Researcher: A strand phenylalanine, contacted through both its ring and its backbone, marks this site on a Synechococcales peptidase S24/S26A/S26B/S26C domain-containing protein.

The target is: MADLPIGEPVPYRQDSLGEDLDLHAALVPNPVCTFYMRVSGNRLRQHGINDGDLMVIDRSVEPCSGHVVVVAHQGSFLLRPLLRQGEQWLLEPVRPGEVAIPLDLEVFDRSGLFGVVVHAVHHLNKPR

The starting minibinder, our first reference, is: MKATFTIEEREDGFIKVTIRVEKDDPRIPPTEYDPYFPATEENRPLVYAAAERLAREMVRALQ

Predicted starting complex, target first:
Amino acid sequence: MADLPIGEPVPYRQDSLGEDLDLHAALVPNPVCTFYMRVSGNRLRQHGINDGDLMVIDRSVEPCSGHVVVVAHQGSFLLRPLLRQGEQWLLEPVRPGEVAIPLDLEVFDRSGLFGVVVHAVHHLNKPR
Amino acid sequence: MKATFTIEEREDGFIKVTIRVEKDDPRIPPTEYDPYFPATEENRPLVYAAAERLAREMVRALQ
Repeated sequence: MADLPIGEPVPYRQDSLGEDLDLHAALVPNPVCTFYMRVSGNRLRQHGINDGDLMVIDRSVEPCSGHVVVVAHQGSFLLRPLLRQGEQWLLEPVRPGEVAIPLDLEVFDRSGLFGVVVHAVHHLNKPR
Repeated sequence: MKATFTIEEREDGFIKVTIRVEKDDPRIPPTEYDPYFPATEENRPLVYAAAERLAREMVRALQ
């Protein structure tokens, strides 16, 4: 009786993590190259990124198609999915009616790309 | 447009950068971005240097 909440909890095995699990070390392998930012708005909800989430951004990760990146564009920082389309890199639109923004990753220091979002931490019972 | 930054070492050991952007149109309120940089006692000087370099790059890229 006492073991049956909503849905039965089942034991799961931790694999090689049976040693001391250090979540920060596991999630942030390059701490000098990593920073955190809060998300404002719900434009990236379909990518699993919600308002108030804590983003973990890793500048050591090579940007690839499908990554969400932090980019400077026209005086603002944007969060945008990055897409490779043929020979061209694009920042995908996140609202209906927007157009893709071309990005030249070959001049990375001039592209305004500041890192790849590698984690989004969402609090299920938000304190604030 | 004006973009500036400040750097703060917090009590919890994090280094907080605040980037403030003010547009020329006064109807547009200022925007702030707050990247945080976790640091350990051992790596804090390296993290601080990285945060300062990034903050300068970010401010430059906004202009």

Modeller: Every structure and binding outcome here is computed, not measured.

Researcher: What do P38->L in the binder's third strand and L54->N in its helix do?

Modeller: The variant ranks better and becomes the reference. L38 keeps proline's contact with target Y36 and adds target H24. N54 gives up leucine's packing against target F35 and F114 but hydrogen-bonds to target R59, a suitable partner for an amide. Binder V47 also meets target V32. Either substitution could be responsible.

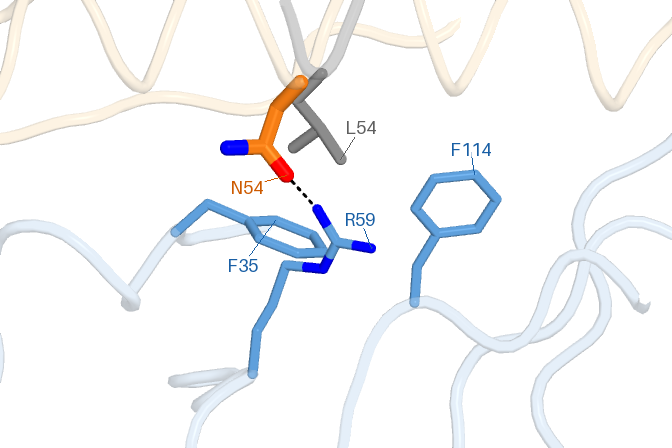
L54->N beside target F35, R59 and F114, with the old side chain gray, the new orange and target residues blue. Only one of the repeated predictions is pictured each time, with dashes for its possible hydrogen bonds; a bond that most other predictions lack is treated as absent in the text.

Researcher: And Y33->F in that strand, with L62->K near the helix end?

Modeller: Predicted binding is far weaker, with no reliable placement of the binder. In the reference, Y33 lies against target M37, S76 and F77 and hydrogen-bonds to the F77 backbone, while L62 covers target G75, S76 and F77. Removing the hydroxyl or bringing a charge to this patch could each be costly.

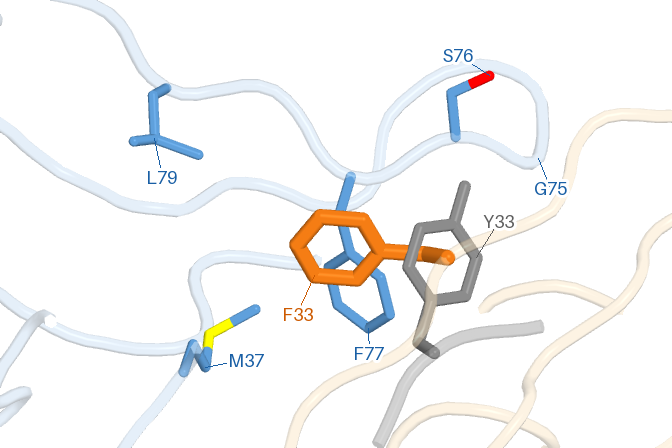
Y33->F near target M37, S76 and F77.

Researcher: What about A61->V with L62->V?

Modeller: It ranks far worse. A61 normally touches target F114, beside the L62 patch, but the new contacts are uncertain. Valine suits helices poorly, and may be too broad at 61 or too short at 62.

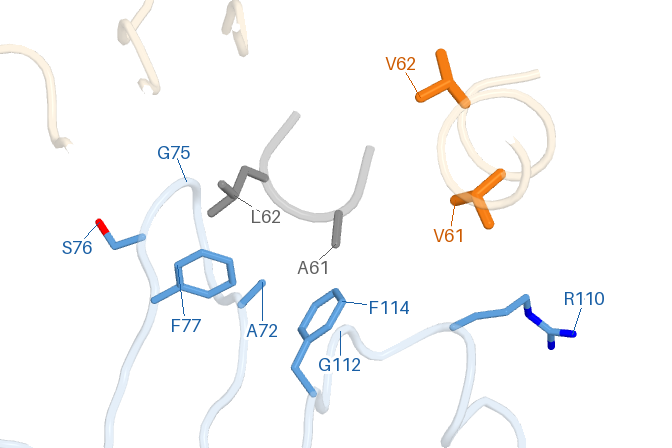
A61->V and L62->V overlaid on the reference pose, near target A72, F77 and F114.

Researcher: Suppose the helix takes E57->W and L62->S.

Modeller: That comes out far behind, without a dependable pose. Tryptophan cannot replace the salt bridge from E57 to target R59, and serine offers little of leucine's nonpolar surface. Either loss might explain it.

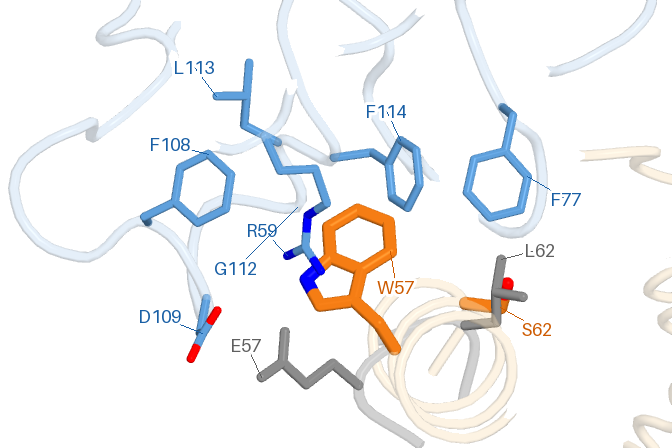
E57->W and L62->S with target R59, F77 and F114.

Researcher: How do A50->W and A61->W fare?

Modeller: By the model, this variant is far less likely to bind. These helix alanines sit against target V32 and F114, respectively. Large rings may not fit there, though no trustworthy complex emerges to show it.

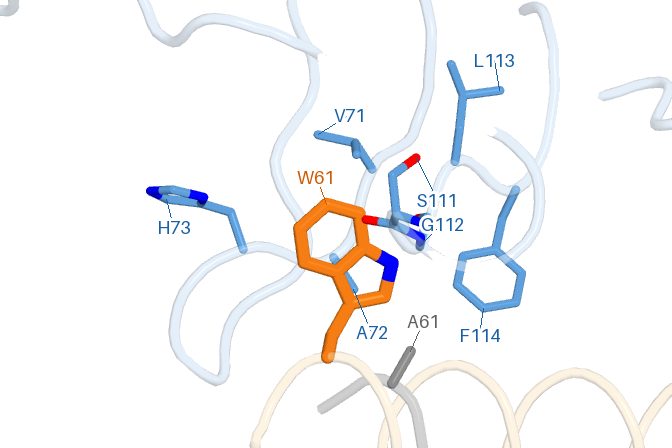
A61->W overlaid on the reference pose, near target A72 and F114.

Researcher: And Y33->Q with L62->T?

Modeller: It ranks far worse, and its position on the target is unresolved. Both original side chains pack around target F77, which smaller, polar replacements probably cover poorly.

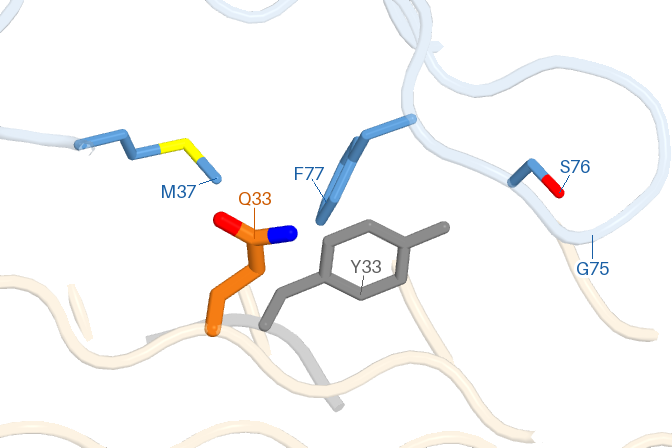
Y33->Q overlaid on the reference pose, near target M37 and F77.

Researcher: What follows from V21->Y in the second strand and F37->I in the third?

Modeller: Much weaker predicted binding. Y21 rests on target G75, which valine only grazes, and I37 adds target V32 and T34 to the existing F35 contact. Binder N54 also reaches target F35. However, binder L38, A50 and E57 lose their packing against target Y36, V32 and F114, respectively. The local gains may come at the expense of the overall fit.

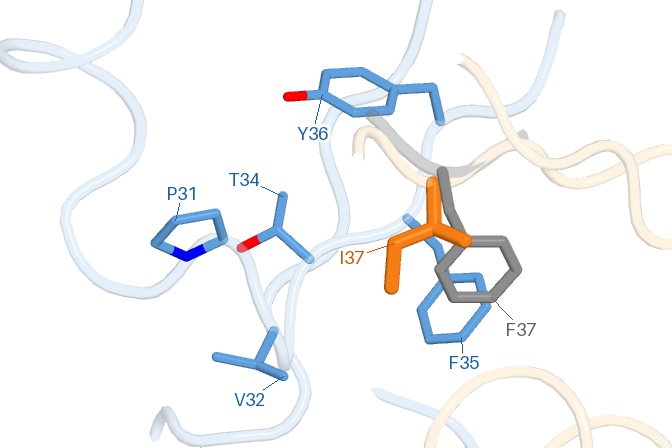
F37->I beside target V32, T34 and F35.

Researcher: What does the loop substitution K23->R do alone?

Modeller: The ranking is essentially unchanged, so K23 stays. Lysine skims target Q74, G75 and S76, whereas arginine hydrogen-bonds to S76 and the G75 backbone. Those bonds may merely replace bonds to water.

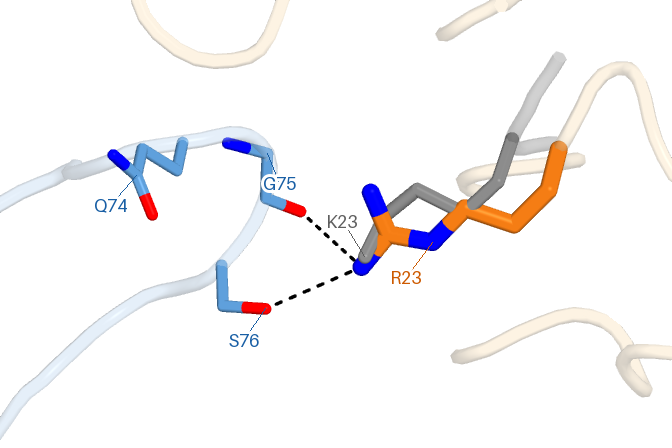
K23->R beside target Q74, G75 and S76.

Researcher: And R56->A in the helix?

Modeller: It comes out ahead in the prediction and is carried forward. Neither residue makes lasting contact with the target, and binder N54 loses its packing against target R59, so contacts do not explain the gain. Alanine may favor the helix itself.

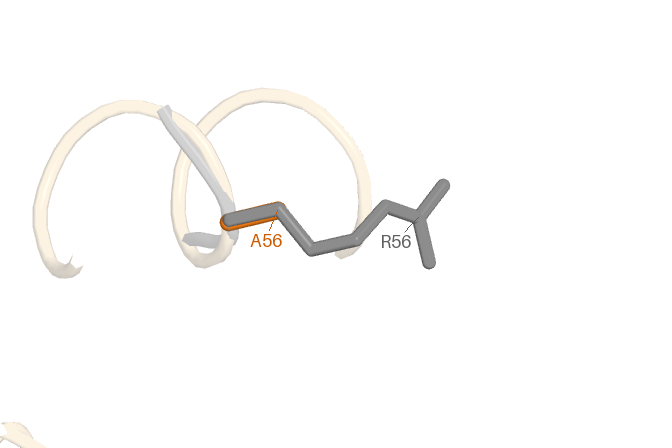
R56->A, with no target residue near enough to draw.

Researcher: How about P35->V in the third strand with L46->E in the helix?

Modeller: Predicted binding is stronger, making this the reference. V35 retains target F35 and adds target M37, while position 46 only brushes target V32 before and after. Binder I19 gains target F77, and binder K23 loses a hydrogen bond to the target G75 backbone. Valine suits strands better than proline, but its contribution is not isolated.

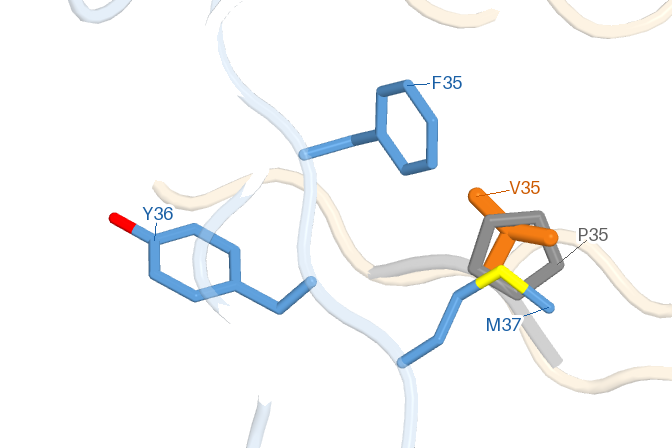
P35->V beside target F35, Y36 and M37.

Researcher: What happens with F37->M and the helix substitution R53->V?

Modeller: The pair ranks worse. Methionine keeps target F35 and adds target V32, while V53 loses arginine's faint touch on V32. Binder M1 and N54 gain contacts, but Y33 leaves target M37, and E57 and A61 leave target F114. Those losses may outweigh the additions.

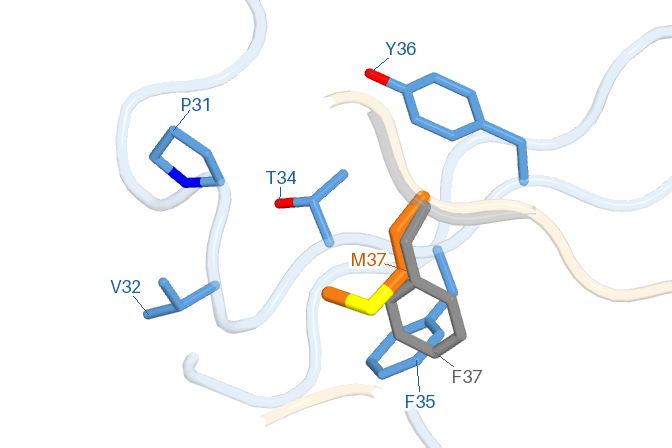
F37->M near target V32 and F35.

Researcher: And reverting with L38->P?

Modeller: It falls behind in the prediction. Proline still touches target H24 and Y36, and binder F14 gains target Y36, so the contacts offer no clear reason. This single substitution does support leucine, which may pack more fully or suit the strand better.

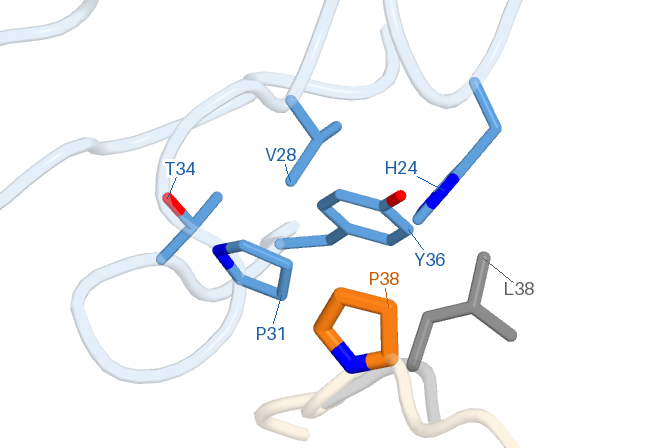
L38->P beside target H24 and Y36.

Researcher: What about Y36->L in the binder's third strand, with L62->P?

Modeller: The model makes binding less likely. L36 preserves both the packing and the backbone hydrogen bond with target Y36. P62 keeps target G75 and F77 but loses A72 and S76. Binder I19 also leaves target F77, while K23 gains target G75. Proline may distort the helix end, though losing the tyrosine could matter too.

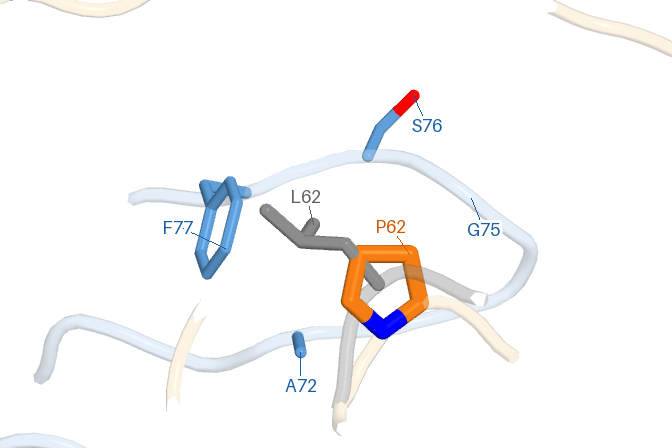
L62->P with target A72, G75, S76 and F77.

Researcher: And K23->R together with A61->I?

Modeller: This ranks worse. R23 hydrogen-bonds to target S76, I61 extends beyond target F114 to A72 and F77, and binder N54 gains target F114. Meanwhile, binder L62 loses target A72 and I19 loses target F77. Since K23->R alone is neutral in an earlier reference, isoleucine crowding its neighbors is the likelier cause.

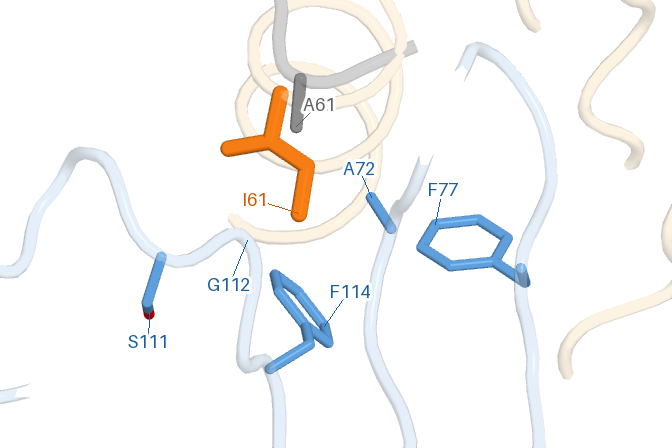
A61->I beside target A72, F77 and F114.

Researcher: How does Y33->R with L62->A compare?

Modeller: It comes out far behind, with no convincing bound arrangement. Arginine replaces the ring against target M37 and F77 with a flexible, charged chain, and alanine probably cannot span leucine's patch.

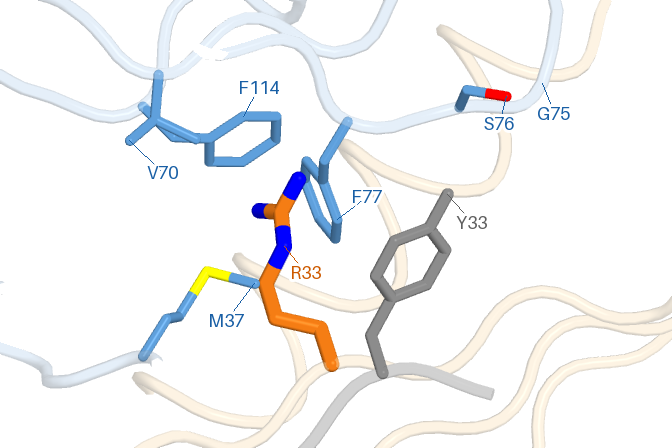
Y33->R overlaid on the reference pose, near target M37 and F77.

Researcher: And M1->L at the binder's terminus, with E46->V?

Modeller: Predicted binding is about level, so neither is kept. L1 loosens methionine's contact with target G75, while V46 settles against target V32, which glutamate only skirts. The effects may cancel, or both may be small.

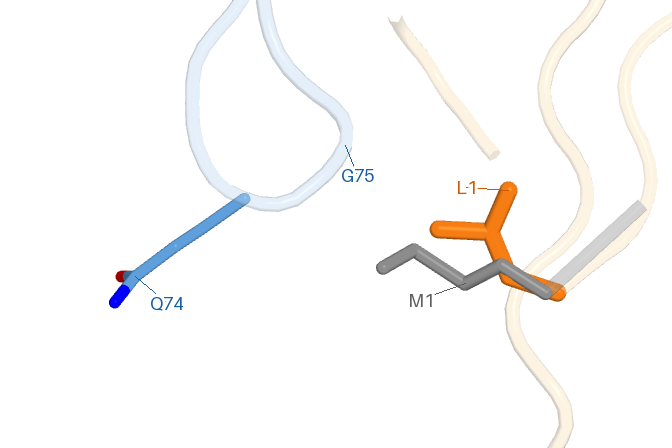
M1->L near target Q74 and G75.

Researcher: Which design is best overall?

Modeller: The one carrying P35->V, P38->L, L46->E, L54->N and R56->A. It ranks far better than the start, with a confidently predicted interface.

Its sequence is: MKATFTIEEREDGFIKVTIRVEKDDPRIPPTEYDVYFLATEENRPEVYAAAERNAAEMVRALQ

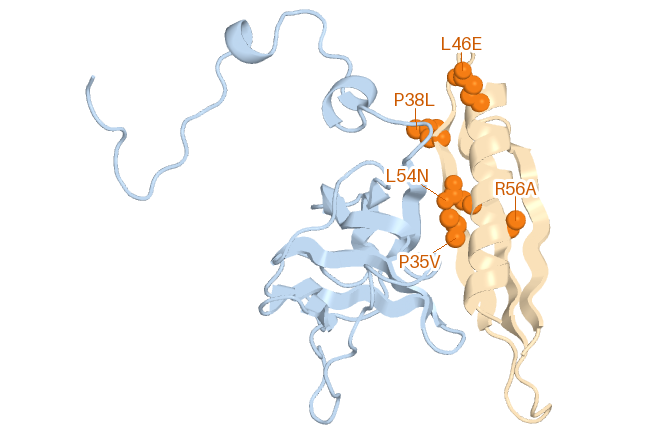
The final complex, with the target pale blue, the binder pale orange and side chains changed from the start as orange spheres.

Researcher: What does this target want from a binder?

Modeller: The predictions favor a strand and helix that together cover target F35, F77 and F114. On the strand, binder Y36 pairs backbones with target Y36, flanked by nonpolar V35, F37 and L38, while Y33 supplies a ring and a hydrogen bond at target F77. On the helix, they favor hydrophobic M58 and L62, small residues at 50 and 61, and polar N54 and acidic E57 facing target R59.

They disfavor proline at binder position 38. Variants that replace Y33, F37, E57 or L62, or enlarge A50 or A61, also rank worse, although that evidence comes entirely from paired substitutions. Extra contacts appear to help little when they displace existing packing.